# A nanobody against a thioesterase domain-containing protein

A threonine in a surface loop marked the site studied on this thioesterase domain-containing protein, and the starting nanobody approached it with both CDR1 and CDR2. The site also took in a proline-containing loop, the helix after it and a further loop beyond. All structures and binding outcomes described here were computed predictions, and none was measured experimentally.

Target sequence: MRVAPYFIEEYVRWSDVDFAGIIFYGSYVRFFEIAETELFRACGLAYAQVFDRYDVFLPRKAVHSEFYSPARLDDRLRVATYVGRIGTTSLTLNFDVFRGTGQALTAAGWMVLVCVDRKQLRPRPLPAALIEALAPHTLSLEAARAQLGAALPAP

Starting nanobody: QVQLQESGGGLVQPGGSLRLSCAASGRTFNIALMSWFRQAPGKEREFVAVAGGGGDGTFYADSVQGRFTVSRDDAKNTVYLQMNSLKPEDTAVYYCAILIEVSSGRLRLYWGQGTQVTVSS

A model of the two together, with the target as the first chain:
């Protein structure tokens, strides 16, 4: 079984930038949300189907991002997404962001999703089938970055 | 190449106790989650308990909360389920499911073959 980060590509849009054409750092949350959704879809887990099949929701508990270099209007971003951790009632998605064809990270982040039952909104363990479906994109940050050839910018 | 070995099932009277164990052997780097599921005849497999690693704690299904205790011994790669105050409704095949790092950075969920627990008078 091949295990690798899942990629999407997005262009920095007018709504993502300030007056000078430089990305607002909050815009990365939108890219992370898109990447999350498409990773789940690629696993056969479109969100409406997950909610209906397993009677759960996956609200976001925490979001973190780090910014290494600015992106500009019309830049092509490649967002690599993978499941970096699975806890008792949560999972962590990691996002590594590259500009153009480069291997230097322009931004990186993570998002914690908590699995809750749909009726009572109480934390519950992730369904085993969900864990199994995500397995093709489940790998540690270290392993993912090695595969990606990802480089942190020098200070 | 990872193998799970379950033990401890059997026949017990209502109110009795059993202790299940499940050991993972083979090539492992780290174990993320150690869990128990059960399946009664004619029913879907349901979650029972999970022990996480690294401060993730434990979690129990409502139907067993206060009666069952899950624990893990990382030195032996073994998960335990102490089942007290057993009820006829606890009758099922019990499965361990262990989320294991089988190579650097790659996680796989492995299932045991199951052990029968029967609670009857």
């Amino acid at each position: 079984m091949r295990v690798a980060p899942y990629f999407i590509e997005e262009y920095v849009r007018w709504s993502d930038v300030d007056f000078a054409g430089i990305i607002f750092y909050g815009s990365y949350v939108r890219f992370f949300e898109i990447a999350e959704t498409e990773l789940f879809r690629a696993c056969g887990l479109a969100y409406a189907q997950v909610f209906d099949r397993y009677d759960v929701f996956l609200p976001r508990k925490a979001v973190h991002s780090e910014f290494y270099s600015p992106a500009r209007l019309d830049d092509r971003l490649r967002v690599a997404t993978y499941v970096g951790r699975i806890g008792t009632t949560s999972l962590t998605l990691n996002f590594d962001v590259f500009r153009g064809t480069g291997q230097a990270l322009t931004a990186a982040g993570w998002m914690v999703l908590v699995c809750v039952d749909r009726k009572q909104l109480r934390p519950r363990p992730l369904p085993a089938a969900l864990i199994e479906a995500l397995a093709p994109h489940t790998l540690s940050l270290e392993a993912a970055r090695a595969q990606l050839g990802a480089a942190l910018p020098a200070p | 190449q990872v193998q799970l070995q379950e033990s401890g099932g059997g026949l017990v009277q209502p109110g009795g106790s059993l202790r299940l164990s499940c050991a993972a052997s083979g090539r492992t780097f780290n174990i993320a989650l150690m869990s128990w599921f059960r399946q009664a005849p004619g029913k879907e497999r349901e979650f029972v308990a999970v022990a996480g690693g690294g401060g993730d704690g434990t979690f129990y299904a409502d139907s067993v909360q206060g009666r069952f205790t899950v624990s893990r011994d990382d030195a032996k790669n073994t998960v335990y389920l102490q089942m007290n105050s057993l009820k006829p409704e606890d009758t099922a095949v019990y499965y361990c499911a262990i989320l294991i790092e089988v190579s650097s950075g790659r996680l796989r969920l492995y299932w045991g073959q199951g052990t029968q627990v029967t609670v009857s008078s």

Residues are numbered sequentially along each chain, without an antibody numbering scheme. Each variant was made from, and compared with, the best design so far, called the reference.

## The target helix and the binder's CDR3

L109V came out far behind the starting design in the prediction. Leu109, in the binder's CDR3, had rested against Ala128, Ile131 and Glu132 of the target helix, but the valine variant could not be placed reliably. Valine is shorter and branches nearer the backbone, so it may have been unable to cover the same surface. Leucine was retained.

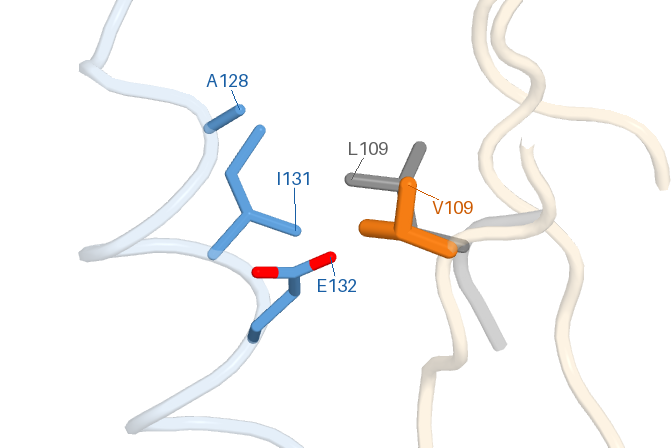
L109V laid onto the earlier design's pose, with the old side chain gray, the new one orange and target residues Ala128, Ile131 and Glu132 blue. Throughout, dashed lines are the polar contacts of just the one model drawn; only those that persist from model to model count as bonds in the text.

A32N/S103G/S104G came out ahead and became the reference. In CDR1, Asn32 only grazed target Ile86, as alanine had. In CDR3, position 103 still had no lasting contact and position 104 still just brushed target Ala143, while binder Arg106 lost its hydrogen bond to the backbone of target Met1. These contacts did not explain the gain. The glycines may have eased a turn in CDR3, but no mutation was tested separately.

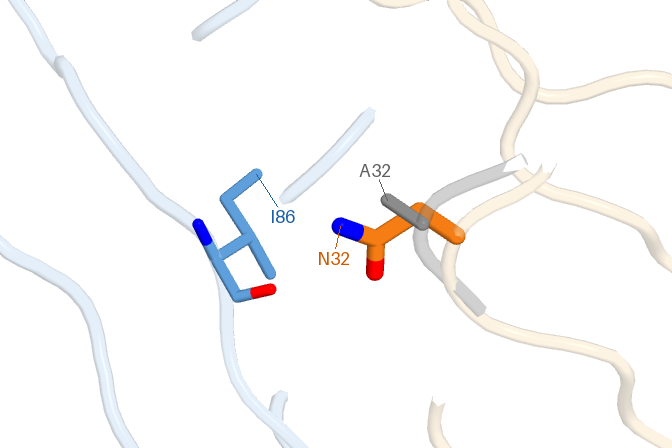
A32N beside target Ile86.

V50L/G105W fell far behind, yielded no dependable binding mode and was discarded. In the reference, Val50 of CDR2 lay against target Thr88, and Gly105 of CDR3 shared a backbone hydrogen bond with target Ser140. Both mutations added bulk where the chains were already close, and either could have crowded the interface.

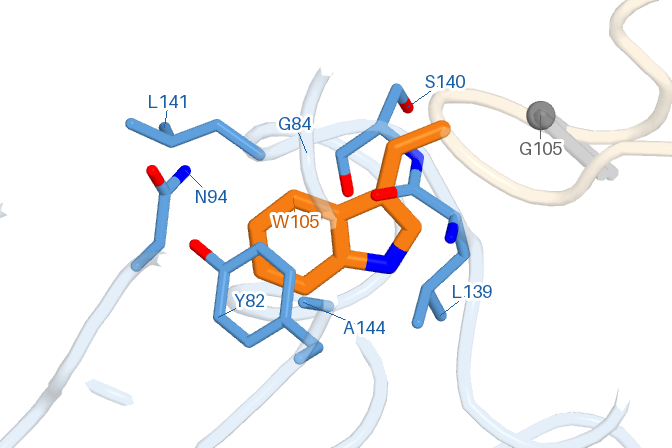
G105W laid onto the earlier design's pose, among target residues including Tyr82, Leu139, Ser140 and Leu141.

## The surface between the threonine loop and the helix

With L33R/G53K, the design moved ahead in the prediction, and both mutations were carried forward. Leu33 of CDR1 had leaned on target Gly87 and Thr88. Arg33 instead hydrogen-bonded to the backbone of target Leu126 and lay against Ile131. Arginine suits such a spot because its long hydrocarbon stem can cover a nonpolar side chain while its tip donates to a backbone carbonyl. Lys53 of CDR2 only skimmed target Thr88, where glycine had made no stable contact.

Nearby binder residues also adjusted. Asn32 gained a hydrogen bond to the backbone of target Ile86, and Asp56 traded a bond from its own backbone to target Thr88 for one to that residue's backbone. Phe59 gained contact with target Thr88 while leaving Pro123 and Arg124. Arg33 was the likelier contributor, although the paired mutations left this unproven.

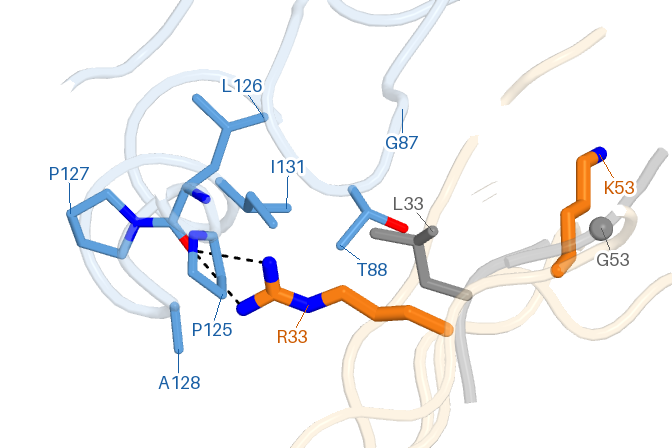
L33R/G53K with target residues including Gly87, Thr88, Leu126 and Ile131.

L107W finished about level with the reference and was not adopted. Leu107 of CDR3 had touched target Ile86 and Thr138, whereas tryptophan kept only Ile86. The position apparently had room for a large ring but drew no net benefit from it.

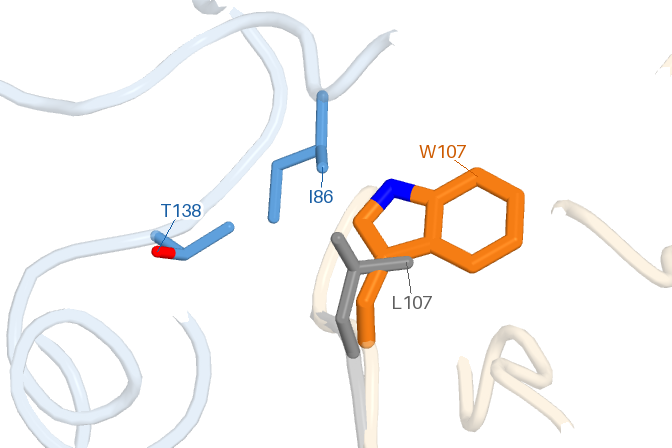
L107W with target Ile86 and Thr138.

L99W came out far behind, so leucine stayed. Leu99 of CDR3 had made a nonpolar contact with target Ile131, and with tryptophan there the complex had no trustworthy arrangement. Unlike position 107, this position probably lacked space for a rigid indole ring.

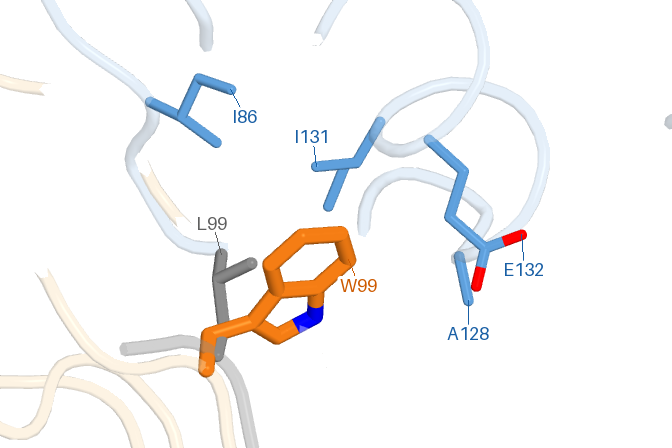
L99W with target Ile86, Ala128, Ile131 and Glu132.

## The threonine loop and its neighbours

The prediction put F59H far behind, and the reference stood. Phe59 of CDR2 had spanned target Thr88, Thr89 and Pro125. Histidine kept Thr89 and Pro125 but lost Thr88, although binder Arg33 gained a hydrogen bond to that residue's backbone. The smaller, more polar ring may have been a poorer cover for the threonine methyl groups and the proline ring, and the added hydrogen bond evidently did not compensate.

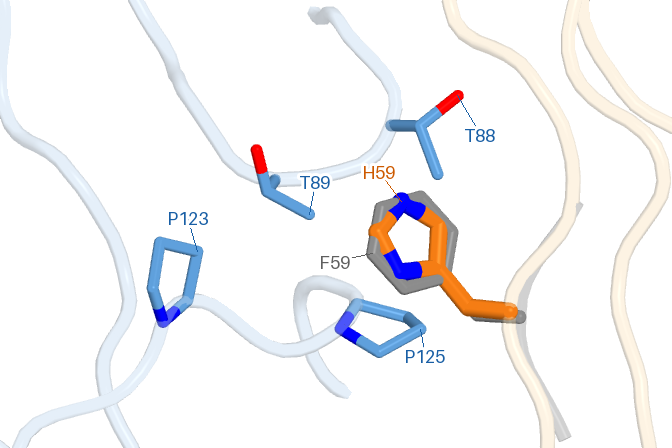
F59H with target Thr88, Thr89, Pro123 and Pro125.

N32R/D56G also ended far behind and was dropped, its position on the target being uncertain. Binder Asn32 had hydrogen-bonded to the backbone of target Ile86, while binder Asp56 had sat against target Thr88 and bonded to its backbone and side chain. Glycine removed one short polar side chain and arginine replaced the other with a much longer one. Either could have disrupted the fit along this loop.

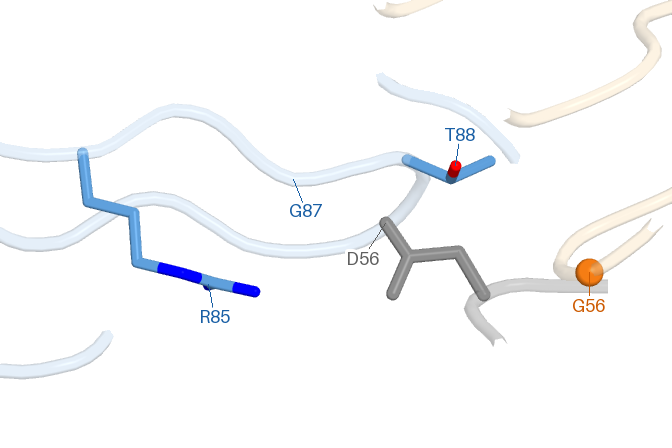
D56G with target Arg85, Gly87 and Thr88.

L107Q came out ahead in the prediction and became the reference. Gln107 kept leucine's contact with target Thr138 but gave up the one with Ile86. Elsewhere, binder Asp56 lost its close fit against target Thr88 and its bond to that residue's backbone. No new contact accounted for the gain. A flexible polar side chain may have suited a partly exposed position, which would also fit the lack of benefit from tryptophan.

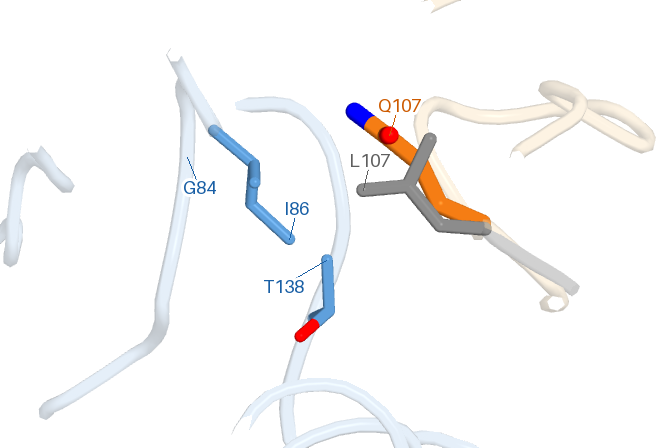
L107Q with target Gly84, Ile86 and Thr138.

R33L/V102I/Q107N landed far behind and was not kept. Binder Leu33 returned to target Gly87 and Thr88, giving up arginine's hydrogen bond to the Leu126 backbone and its contact with Ile131. In CDR3, the shorter Asn107 only brushed target Ala135 and Thr138, and position 102 made no consistent contact with either side chain. Lost reach at position 33 or 107 was a plausible cause, but the effects could not be separated.

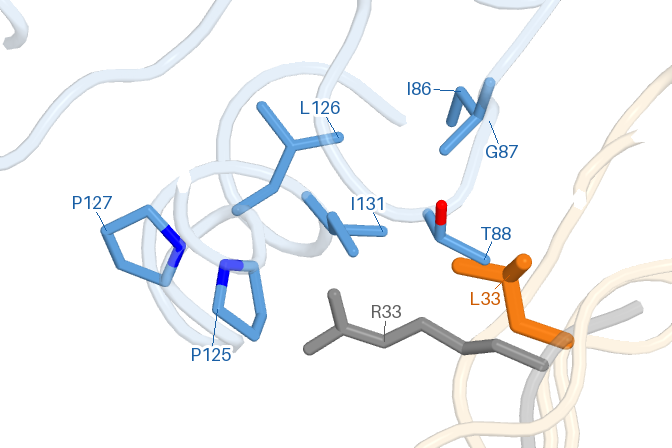
R33L with target residues including Gly87, Thr88, Leu126 and Ile131.

G52Q left the design far behind, without a reliable placement, and glycine was retained. Gly52 of CDR2 had made only glancing contact with target Thr88. Its value may have lain in having no side chain, which can permit a close approach or a backbone shape that glutamine disfavors.

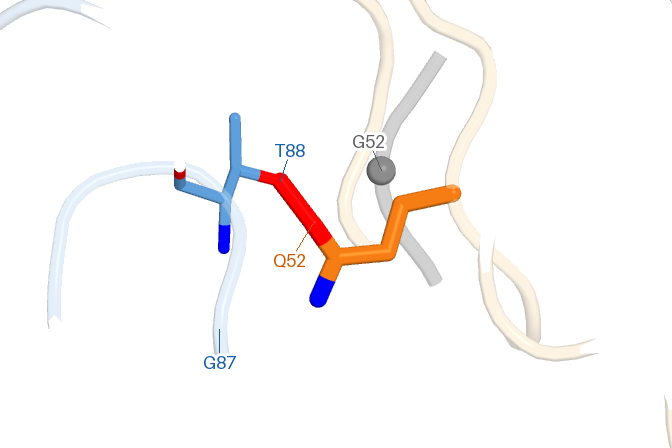
G52Q beside target Gly87 and Thr88.

N32E/F59A likewise came out far behind, with no convincing complex, and was set aside. Alanine removed the binder ring that had covered target Thr88, Thr89 and Pro125. A charged glutamate side chain, unlike that of Asn32, could not donate a hydrogen bond to the backbone of target Ile86. The result agreed with the sensitivity seen in F59H, though both mutations may have contributed.

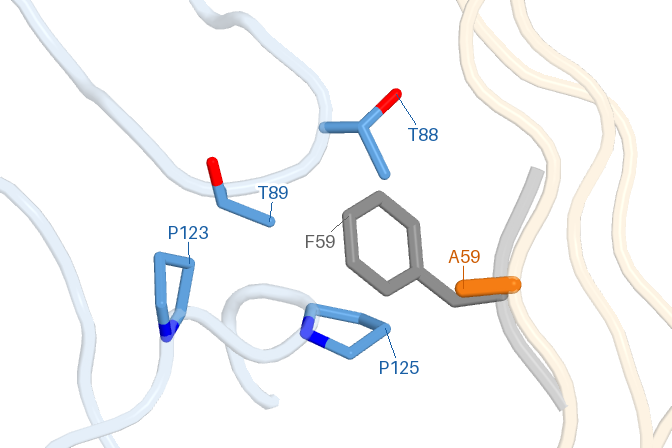
F59A laid onto the earlier design's pose, with target Thr88, Thr89, Pro123 and Pro125.

## The CDR3 tip and target Ser140

G104A/G105S came out behind in the prediction, so both glycines stayed. In the reference, binder Gly104 used its backbone to hydrogen-bond with the backbone and side chain of target Ser140. Ala104 lost these bonds and merely grazed target Ala143. Ser105 kept glycine's faint contacts with target Thr138, Leu139 and Ser140 and also brushed Ala143. Farther away, binder Leu99 lost target Ile131, while binder Asp56 recovered its earlier contacts with Thr88. The added side chains may have hindered the turn that presented the CDR3 backbone to the target.

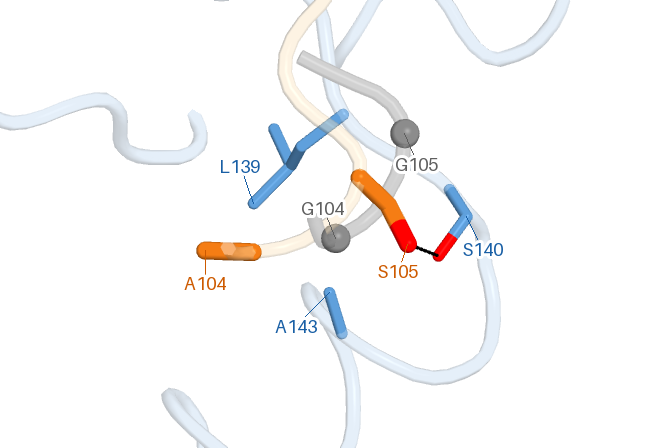
G104A/G105S with target Leu139, Ser140 and Ala143.

## The nonpolar surfaces around target Pro125 and Ile131

G52L/F59Y/L99Y fell far behind, could not be positioned with confidence and was discarded. Leucine added bulk at binder position 52, beside target Thr88. Tyrosine added a hydroxyl to the ring that had covered target Thr88, Thr89 and Pro125, and another tyrosine replaced the leucine that had bridged target Ile86 and Ile131. Each position had already been sensitive to a single mutation, so crowding at any of them was plausible.

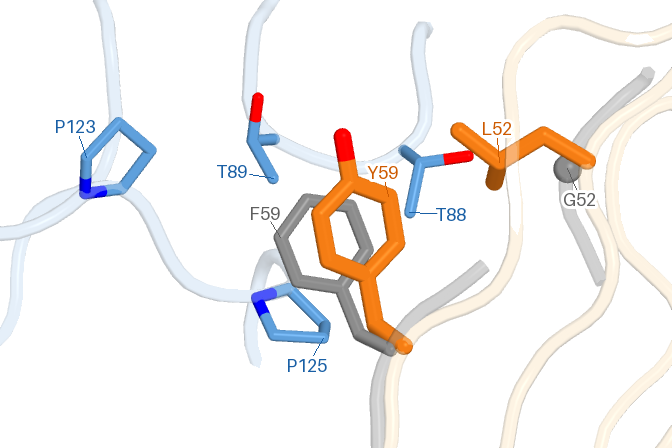
G52L/F59Y laid onto the earlier design's pose, with target Thr88, Thr89, Pro123 and Pro125.

R33A/G104K/L109D finished far behind as well, with no settled binding mode, and the reference was unchanged. Alanine lacked Arg33's reach to target Leu126 and Ile131, and lysine replaced the glycine that had bonded to target Ser140. Aspartate introduced a negative charge where Leu109 had met target Ala128 and Glu132, possibly repelling the latter. The share of each mutation was unknown.

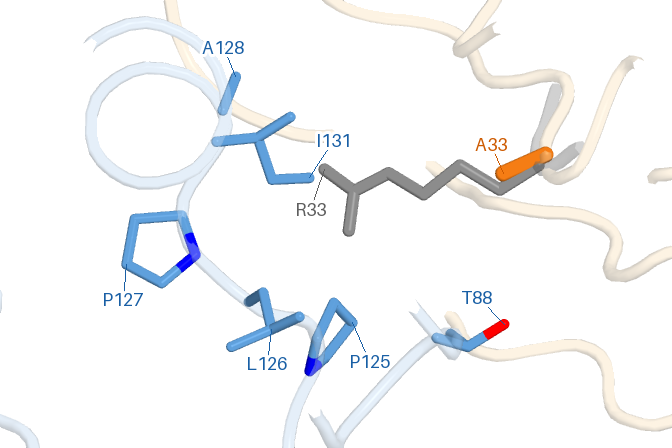
R33A laid onto the earlier design's pose, with target residues including Thr88, Leu126 and Ile131.

V50W came out far behind in the prediction, and valine was kept. Binder Val50 had nestled against target Thr88 and Pro125. In the variant the nanobody adopted a different pose, with Trp50 against target Ala135 and Thr138. The ring was probably too large for the original space, so its new contacts reflected a displaced binder.

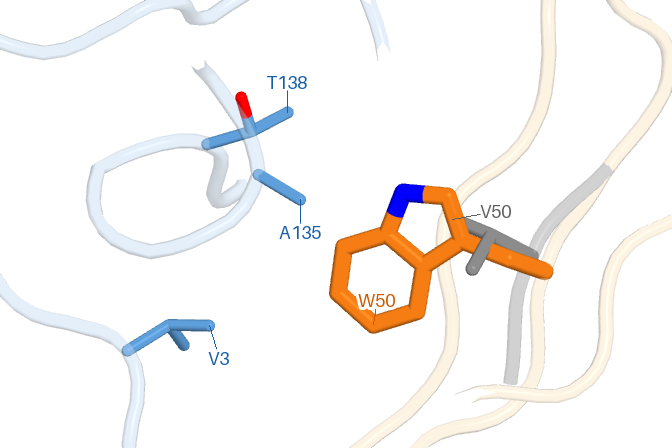
V50W, with the old binder laid onto the new pose, beside target Val3, Ala135 and Thr138.

## The interface as a whole

The best design carried A32N/L33R/G53K/S103G/S104G/L107Q. It came out far ahead of the starting nanobody in the prediction, and its interface was modelled with confidence.

Final sequence: QVQLQESGGGLVQPGGSLRLSCAASGRTFNINRMSWFRQAPGKEREFVAVAGKGGDGTFYADSVQGRFTVSRDDAKNTVYLQMNSLKPEDTAVYYCAILIEVGGGRQRLYWGQGTQVTVSS

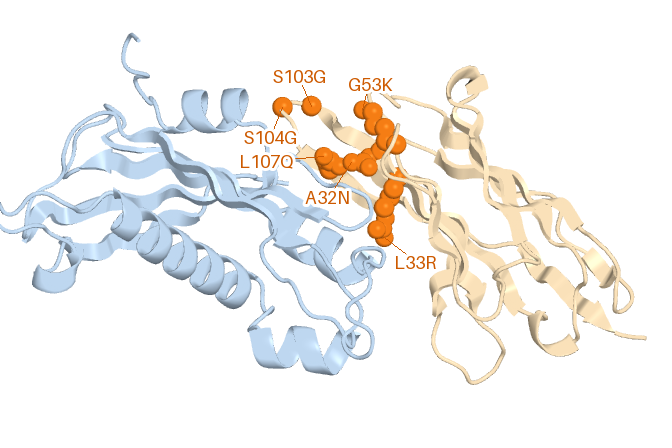
The final complex, with the target pale blue, the binder pale orange and the side chains that differ from the start shown as orange spheres.

The predictions favored closely fitted nonpolar side chains at the core of the binder's interface. These were Val50 and Phe59 over target Thr88 and Pro125, Leu99 against target Ile86 and Ile131, and Leu109 on the target helix. Binder Phe47, Trp111 and Arg106, none of which was varied, added contacts with target Pro125, the helix and Val3, respectively.

Around this core, the favored designs used polar side chains of suitable length. Binder Asn32 and Arg33 bonded to the target backbone at Ile86 and Leu126, Asp56 formed a salt bridge with target Arg85, and Gln107 lay against target Thr138. Glycine was favored at binder position 52 and at the CDR3 tip facing target Ser140. Among these polar residues and glycines, only Gln107 and Gly52 were supported by single mutations.

The predictions argued against extra bulk at binder positions 50, 52 and 99, a smaller polar ring at 59 and a shorter side chain at 109. On the less direct evidence of combined mutations, they also argued against shortening Arg33 or adding side chains at 104 and 105.